Designing a minibinder against a CheY-like receiver domain

The surface that the binder covered was a small one: the exposed side of a helix, with a tyrosine and a phenylalanine among acidic residues, and neighboring loops bearing prolines and more acids. It belonged to a CheY-like receiver domain from Pontibaca methylaminivorans. The binder, 89 residues long, met it with helices 1 and 4.

Target sequence: MSSDICLPLAGKTILVVEDEYFQAEDLEQALVKAGARLAGPCPSVAAGRIALDGEPIDAAVLDINLGGEDVYALAEILNTRKIPFLFATGYDRASLPRSYRGTPVLEKPFGIEQLLDALVGLCESGERQAARKQRARQD

Starting binder: SSEELALRKLEKMLAFGKEKYSPEQFRLMERLVRRIMDIVRRYGPTASGREIAALAFQAVDDYARENPEILEEIVEQARRAVYRIFLAQ

The two are predicted to dock like this:
């Protein structure tokens, strides 16, 4: 069974918010190889907000260590728009705010397969939520 | 080529920094990164990655001393870029 041909994120647009350029480049390379389109990479909350307004986003990866910026402001926008997301964290393992205790967290360094599995799961959950909303409106 | 790849990576880093930093800090970053690019262009045909990295590290150190108002994180990002592009391979 060859997994190299599998494009688990084909047709998905993933927002990446990461302020360290080479980490953002590594994420981009992995996600594009998995079939995704990237919104970003965005080095700031402001860039992330602009990306959210520019195209539909299926899921997001938010680096908690975003250069002293309040990444949780962006997370609140994603929550309001029902866009699923996960946090990536590096050297700071401080507890997430309690409102985000259920949000997936990937601790750096993490494997590409771990990242892809998490994002596929997020995209599937978002699709189920969207389908439920469409049926509720029709009913 | 390795020269073209290095220049492309440095230009992508500038584009990313333009979205991240204030106009004043980005001008400082741009001047620093272009000094590195000039080293790549001048020495890329004949020098090893290790030799280019040594020249680029010296340029980063000199630039940071000449321009103490530059954010330390930009200086460190430039050092990391030199390492990653020219030494990590």
């Amino acid at each position: 069974m060859s997994s190299d041909i599998c494009l688990p994120l084909a047709g998905k647009t993933i927002l990446v918010v990461e302020d360290e350029y080479f980490q953002a480049e590594d994420l981009e390379q992995a996600l594009v190889k998995a079939g995704a389109r990237l919104a970003g990479p965005c080095p700031s909350v402001a860039a992330g907000r602009i990306a959210l307004d520019g195209e539909p986003i299926d899921a997001a990866v938010l680096d908690i260590n975003l250069g002293g910026e309040d990444v949780y402001a962006l997370a609140e926008i994603l929550n309001t728009r029902k866009i699923p997301f996960l946090f990536a964290t590096g050297y700071d393992r401080a507890s997430l705010p309690r409102s985000y205790r259920g949000t997936p967290v990937l601790e750096k360094p993490f494997g590409i397969e771990q990242l892809l599995d998490a994002l596929v799961g997020l995209c599937e959950s978002g699709e189920r939520q969207a389908a439920r909303k469409q049926r509720a409106r029709q009913d | 080529s390795s020269e073209e790849l290095a220049l492309r990576k440095l230009e992508k880093m500038l584009a990313f920094g333009k979205e991240k930093y204030s106009p004043e800090q980005f001008r400082l970053m741009e001047r620093l990164v272009r000094r590195i690019m000039d080293i790549v262009r001048r020495y890329g045909p004949t020098a090893s990655g290790r030799e280019i990295a040594a020249l680029a590290f010296q340029a980063v150190d000199d630039y940071a001393r000449e321009n103490p108002e530059i954010l330390e994180e930009i200086v460190e990002q430039a050092r990391r870029a030199v390492y990653r592009i020219f030494l990590a391979q």

All the structures and binding effects here came from prediction, and none was measured. Each round made replacements in the binder, working from the best design so far and comparing the result with it.

Round 1. The predicted outcome for M13W, against the starting design, was a wash. In helix 1, methionine had touched target Y21 and F22, whereas tryptophan reached only Y21. The larger ring apparently fitted without adding anything, so methionine stayed.

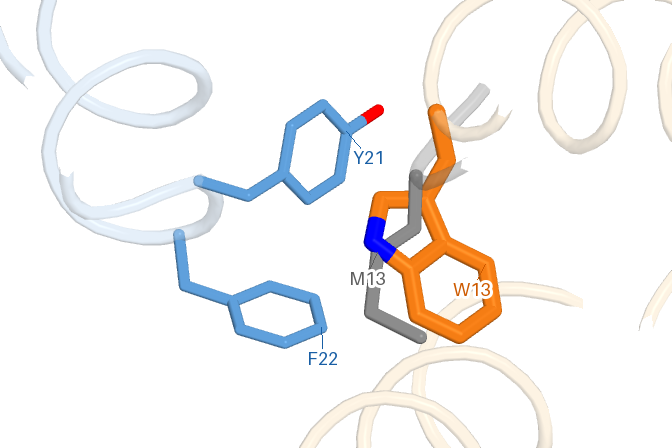
M13W beside target Y21 and F22, with the old side chain gray, the new one orange and target residues blue. Here and below, any dashes link polar atoms that lie close in one sampled model; the text follows the consensus of the predictions, so the two can differ.

Round 2. The predicted effect of F16N was much weaker binding. This helix 1 phenylalanine had lain against target D19, E20, Y21, A24, P41 and P43. With asparagine, no reliable complex emerged. A small polar amide presumably could not replace that broad nonpolar face.

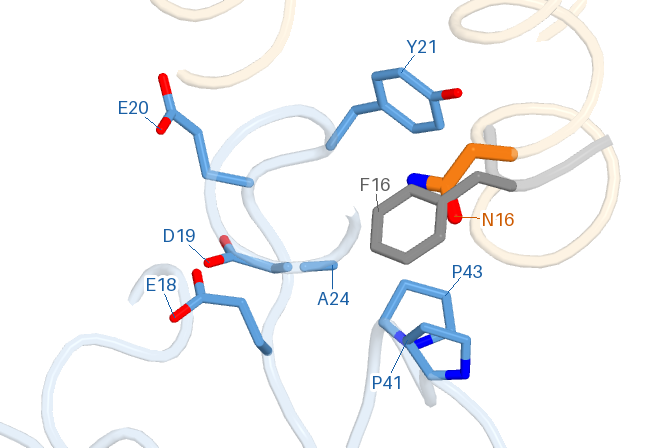
F16N among target D19, E20, Y21, A24, P41 and P43.

Round 3. In the prediction, E19L probably enhanced recognition of the target, and it was carried forward. Both side chains rested on target P43, although binder K20 gave up some contact with target D19. Leucine plausibly suited the nonpolar proline better, and it removed a negative charge near an acidic surface.

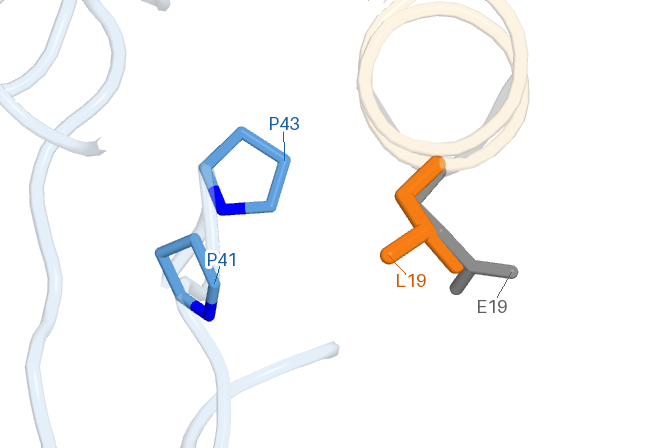
E19L with target P41 and P43.

Round 4. L19F+K20V+R80V brought a large predicted impairment. Phenylalanine still met target P43, but valine could not make the hydrogen bond from binder K20 to the target's D19 backbone. On helix 4, V80 lost arginine's contact with target F22. Two salt bridges also went, binder K12 to target E28 and binder R84 to target E25, so no single cause stood out.

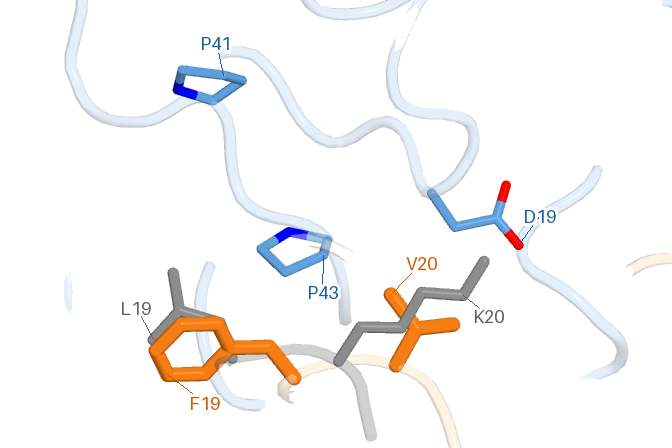
K20V and L19F near target D19, P41 and P43.

Round 5. K20I was computed to be highly unfavorable for binding. Lysine had leaned on target P43 while hydrogen-bonding to the D19 backbone; with isoleucine, the binder's placement became uncertain. The missing amino group was a plausible reason.

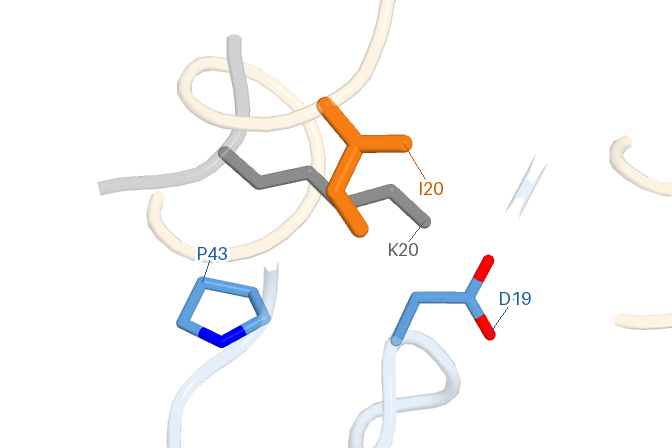
K20I with target D19 and P43.

Round 6. For Q77I+A81M, the modelled result was about even with the best design so far. On helix 4, position 77 kept target F22 but lost Y21, while the longer M81 added Y21 to alanine's F22 contact. The shifts may have cancelled, and neither replacement was kept.

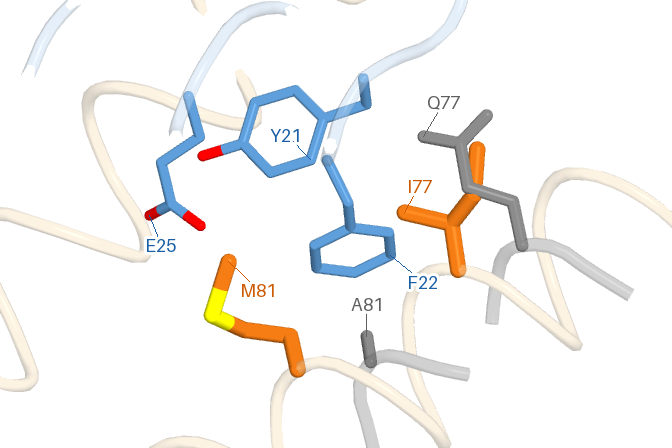
A81M and Q77I facing target Y21, F22 and E25.

Round 7. With K12M+F16V, binding was expected to weaken sharply. Methionine could not form the K12 salt bridge to target E28, and valine offered the Y21 and proline patch far less surface than phenylalanine. No dependable arrangement was found, and either change could have contributed.

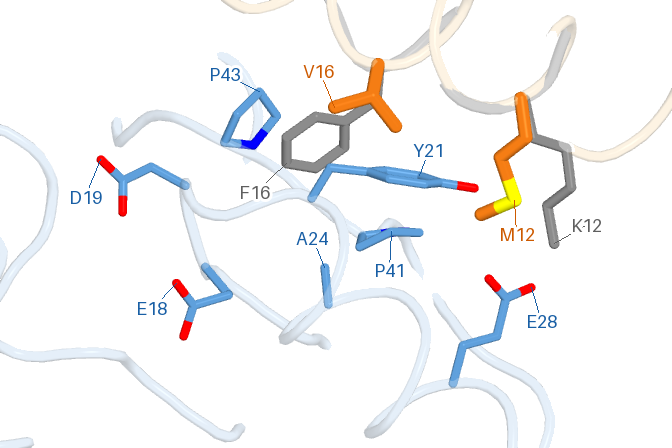
F16V and K12M, laid onto the earlier design's pose, near target D19, Y21, E28, P41 and P43.

Round 8. According to the model, F16I probably impaired recognition severely. Phenylalanine's broad contact around target Y21, P41 and P43 gave way to an unresolved interface. Isoleucine is hydrophobic too, which suggested that size and shape mattered.

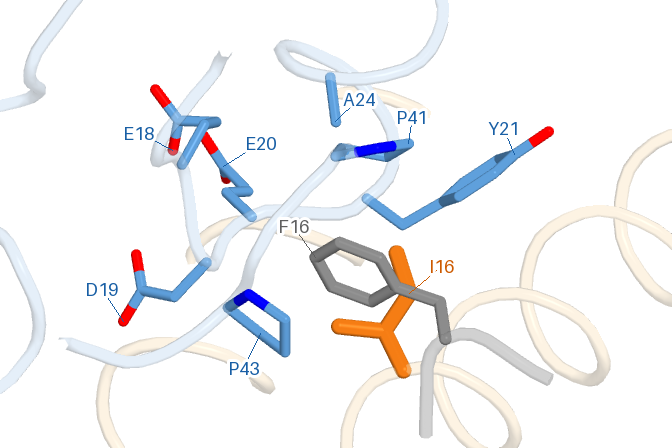
F16I among target D19, Y21, A24, P41 and P43.

Round 9. L19K+K20F meant a steep predicted setback. It put a charge where leucine had covered target P43, and a ring where lysine had bonded to the D19 backbone. The binder had no trustworthy placement, so moving the lysine one position over apparently did not compensate.

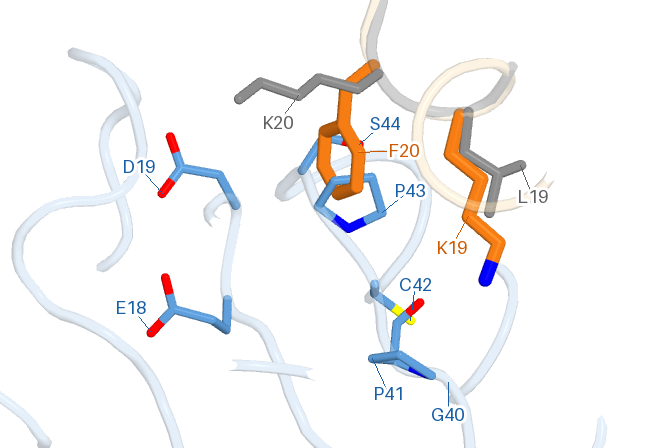
K20F and L19K, laid onto the earlier design's pose, near target D19, P41 and P43.

Round 10. F16L was predicted to be strongly unfavorable. Branching farther from the backbone than isoleucine did not help: how the chains met was again unclear. The hollow by target Y21 and the prolines seemed to need a flat ring.

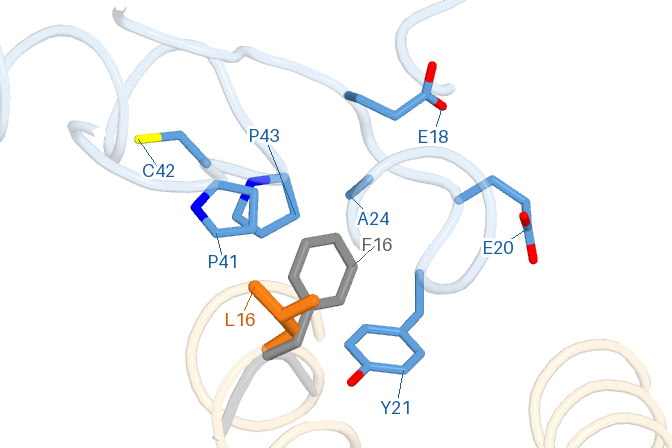
F16L, laid onto the earlier design's pose, near target Y21, A24, P41 and P43.

Round 11. The computed outcome for F16Y was a loss, though a milder one. Tyrosine held target D19, E20, Y21 and P43 but lost A24 and P41. Binder K9 gained target F22 and a salt bridge to E25, while the K12 salt bridge and K20 hydrogen bond disappeared. The ring probably preserved the docking, with its hydroxyl nudging helix 1 aside.

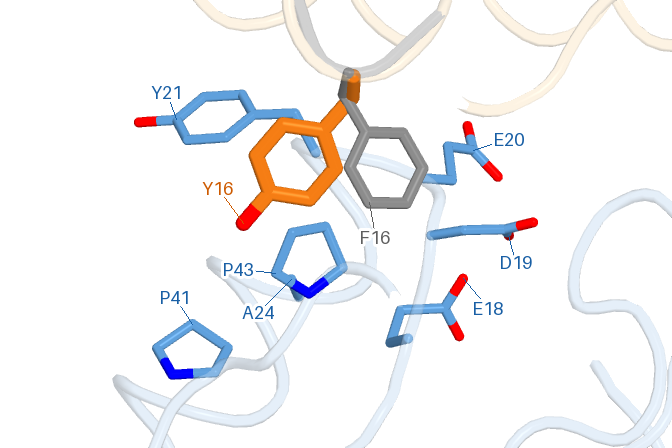
F16Y, with the old binder laid onto the new pose, near target D19, Y21, A24, P41 and P43.

Round 12. The expected result of K20L was far weaker binding. Leucine lay against target D19 and P43 but made no hydrogen bond to the backbone. Nonpolar contact alone seemed a poor substitute for lysine's charged tip.

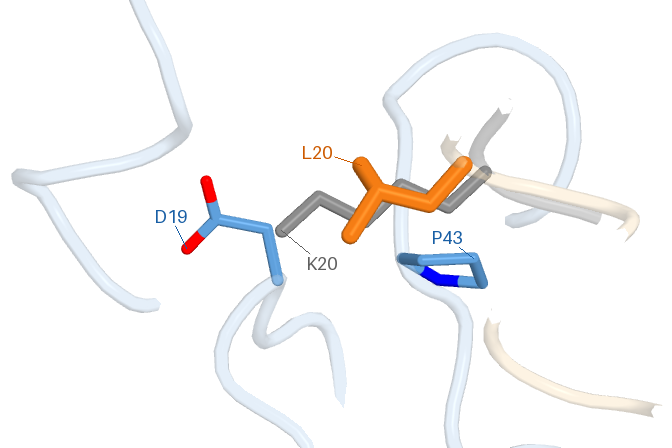
K20L with target D19 and P43.

Round 13. In the model, K12S+K20H probably damaged recognition badly. It removed the lysines that had reached target E28 and the D19 backbone, and no convincing complex remained. Both shorter, largely neutral side chains were suspects.

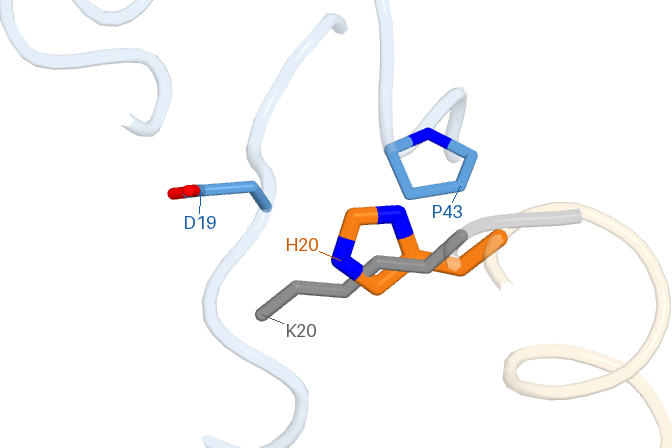
K20H with target D19 and P43.

Round 14. K20H alone gave a major predicted impairment. The docking was uncertain even with binder K12 present, so this replacement could have accounted for the previous round. Histidine can donate a hydrogen bond, but presumably lacked the reach or charge needed at the target's D19 loop.

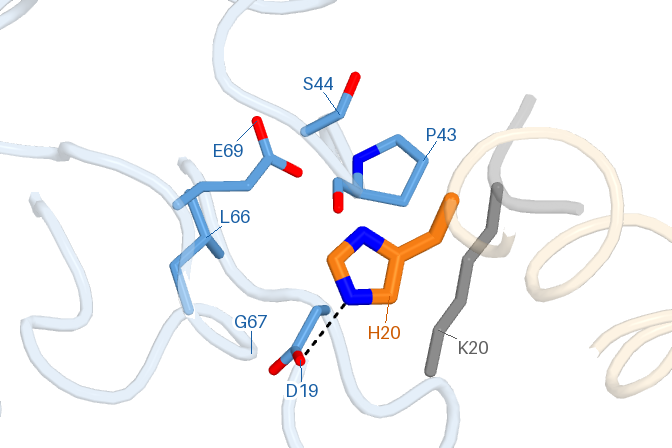
K20H near target D19, P43, S44 and E69.

Round 15. K9L+K12I+M13W was modelled as very unfavorable, and gave no credible complex. Binder K9 had only grazed target Y21 and E25, while K12 had paired with E28 and M13 had touched Y21. Since M13W alone had been tolerated in the starting design, suspicion fell on stripping two positive charges from beside an acidic helix.

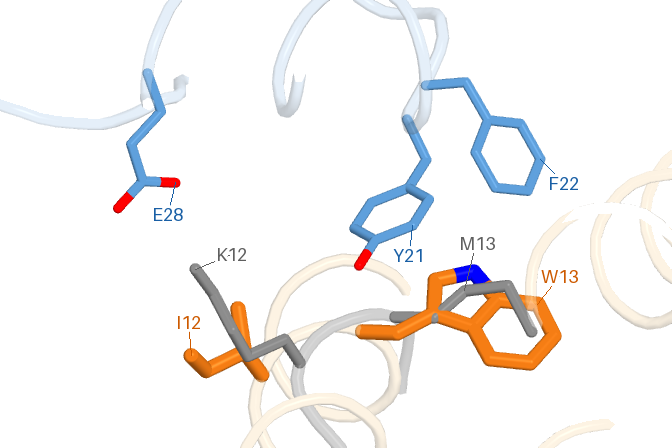
M13W and K12I near target Y21, F22 and E28.

Round 16. The predicted outcome for Q77M+R80E was a gain, and both were carried forward. Methionine kept glutamine's contact with target Y21 but not F22. Binder R80, initially paired with target E20, had by now been resting on F22, and glutamate did likewise. These contacts did not explain the gain or single out either replacement.

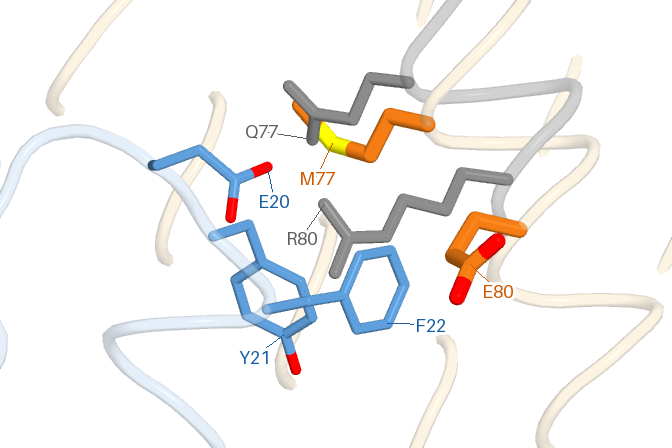
Q77M and R80E beside target E20, Y21 and F22.

Round 17. F16I+K20E+E80K was expected to make binding much weaker, and left no well-defined interface. It removed the ring from beside target Y21 and the prolines, set an acid near D19, and reversed the charge next to F22. F16I had been costly alone, so little could be inferred about the others.

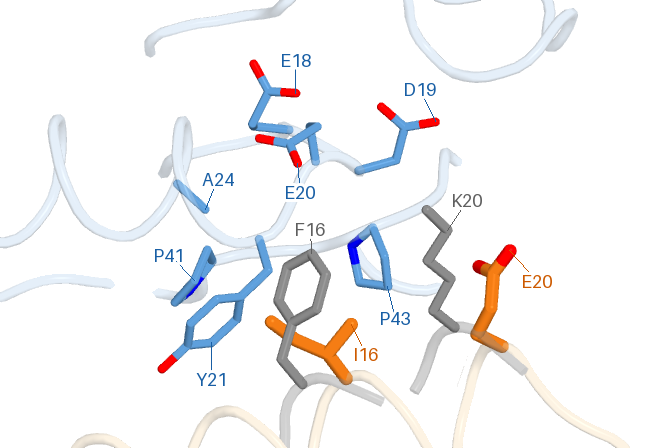
F16I and K20E among target D19, E20, Y21, P41 and P43.

Round 18. By the prediction, A59V+E76D+I85R probably enhanced recognition, and all three were adopted. Neither position 59, in helix 3, nor 76, in helix 4, held the target before or after. I85 had not either, but arginine reached from helix 4 to form a salt bridge with target E25. Binder M77 also gained target F22, while F16 lost E20. The new charge pair was the likeliest explanation, though it was never isolated.

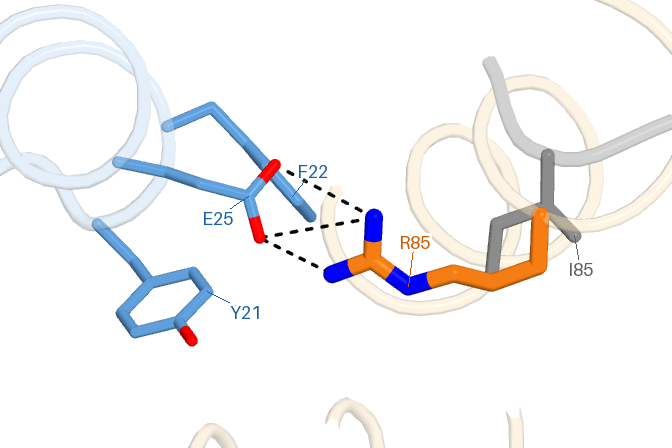
I85R with target Y21, F22 and E25.

Round 19. R84Y came out as a probable impairment in the model. Tyrosine kept arginine's contact with target F22 but forfeited its salt bridges to E25 and D26. Charge evidently mattered at this helix 4 position, and arginine stayed.

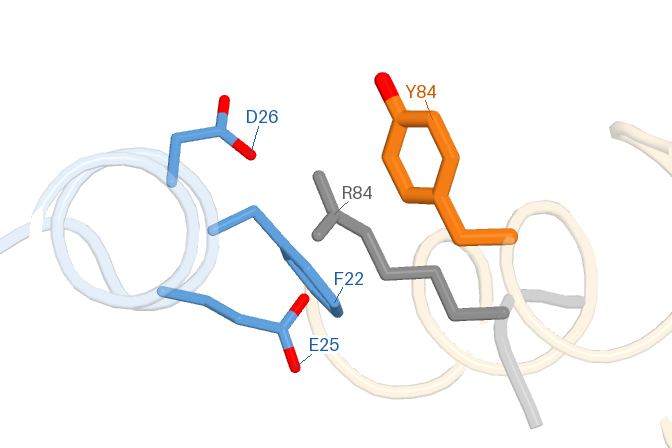
R84Y facing target F22, E25 and D26.

The best design overall was that of round 18, carrying E19L+A59V+E76D+Q77M+R80E+I85R. It was predicted to bind far better than the start, with a confidently modelled interface.

Final binder: SSEELALRKLEKMLAFGKLKYSPEQFRLMERLVRRIMDIVRRYGPTASGREIAALAFQVVDDYARENPEILEEIVDMAREAVYRRFLAQ

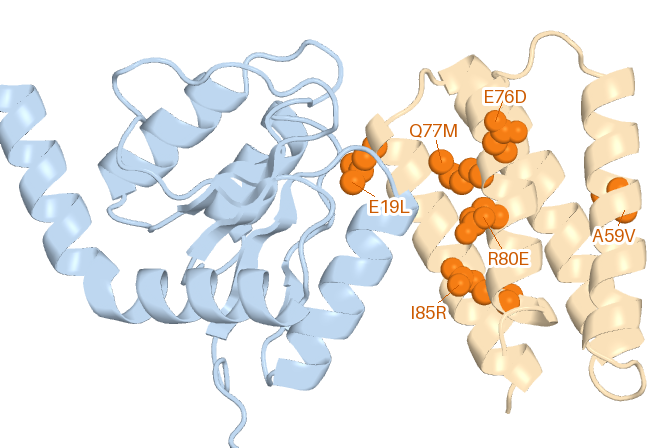
The final complex, with the target pale blue, the binder pale orange and side chains that differ from the start as orange spheres.

So what did this target want? Above all, the predictions favored phenylalanine at binder position 16, against target D19, Y21, P41 and P43, and lysine at 20, bonded to the target's D19 backbone. They preferred leucine to glutamate at 19, over target P43. The binder's cover for target Y21 and F22 was more adaptable, with methionines at 13 and 77 in the final design, and E80 also touching F22.

Along the acidic helix, the predictions favored long, positive binder side chains: R84 for target E25 and D26 and, on evidence from combined replacements only, K12 for E28 and R85 for E25. They argued against losing the ring at 16 or adding a hydroxyl to it, swapping the lysine at 20, and trading salt bridges for nonpolar contact.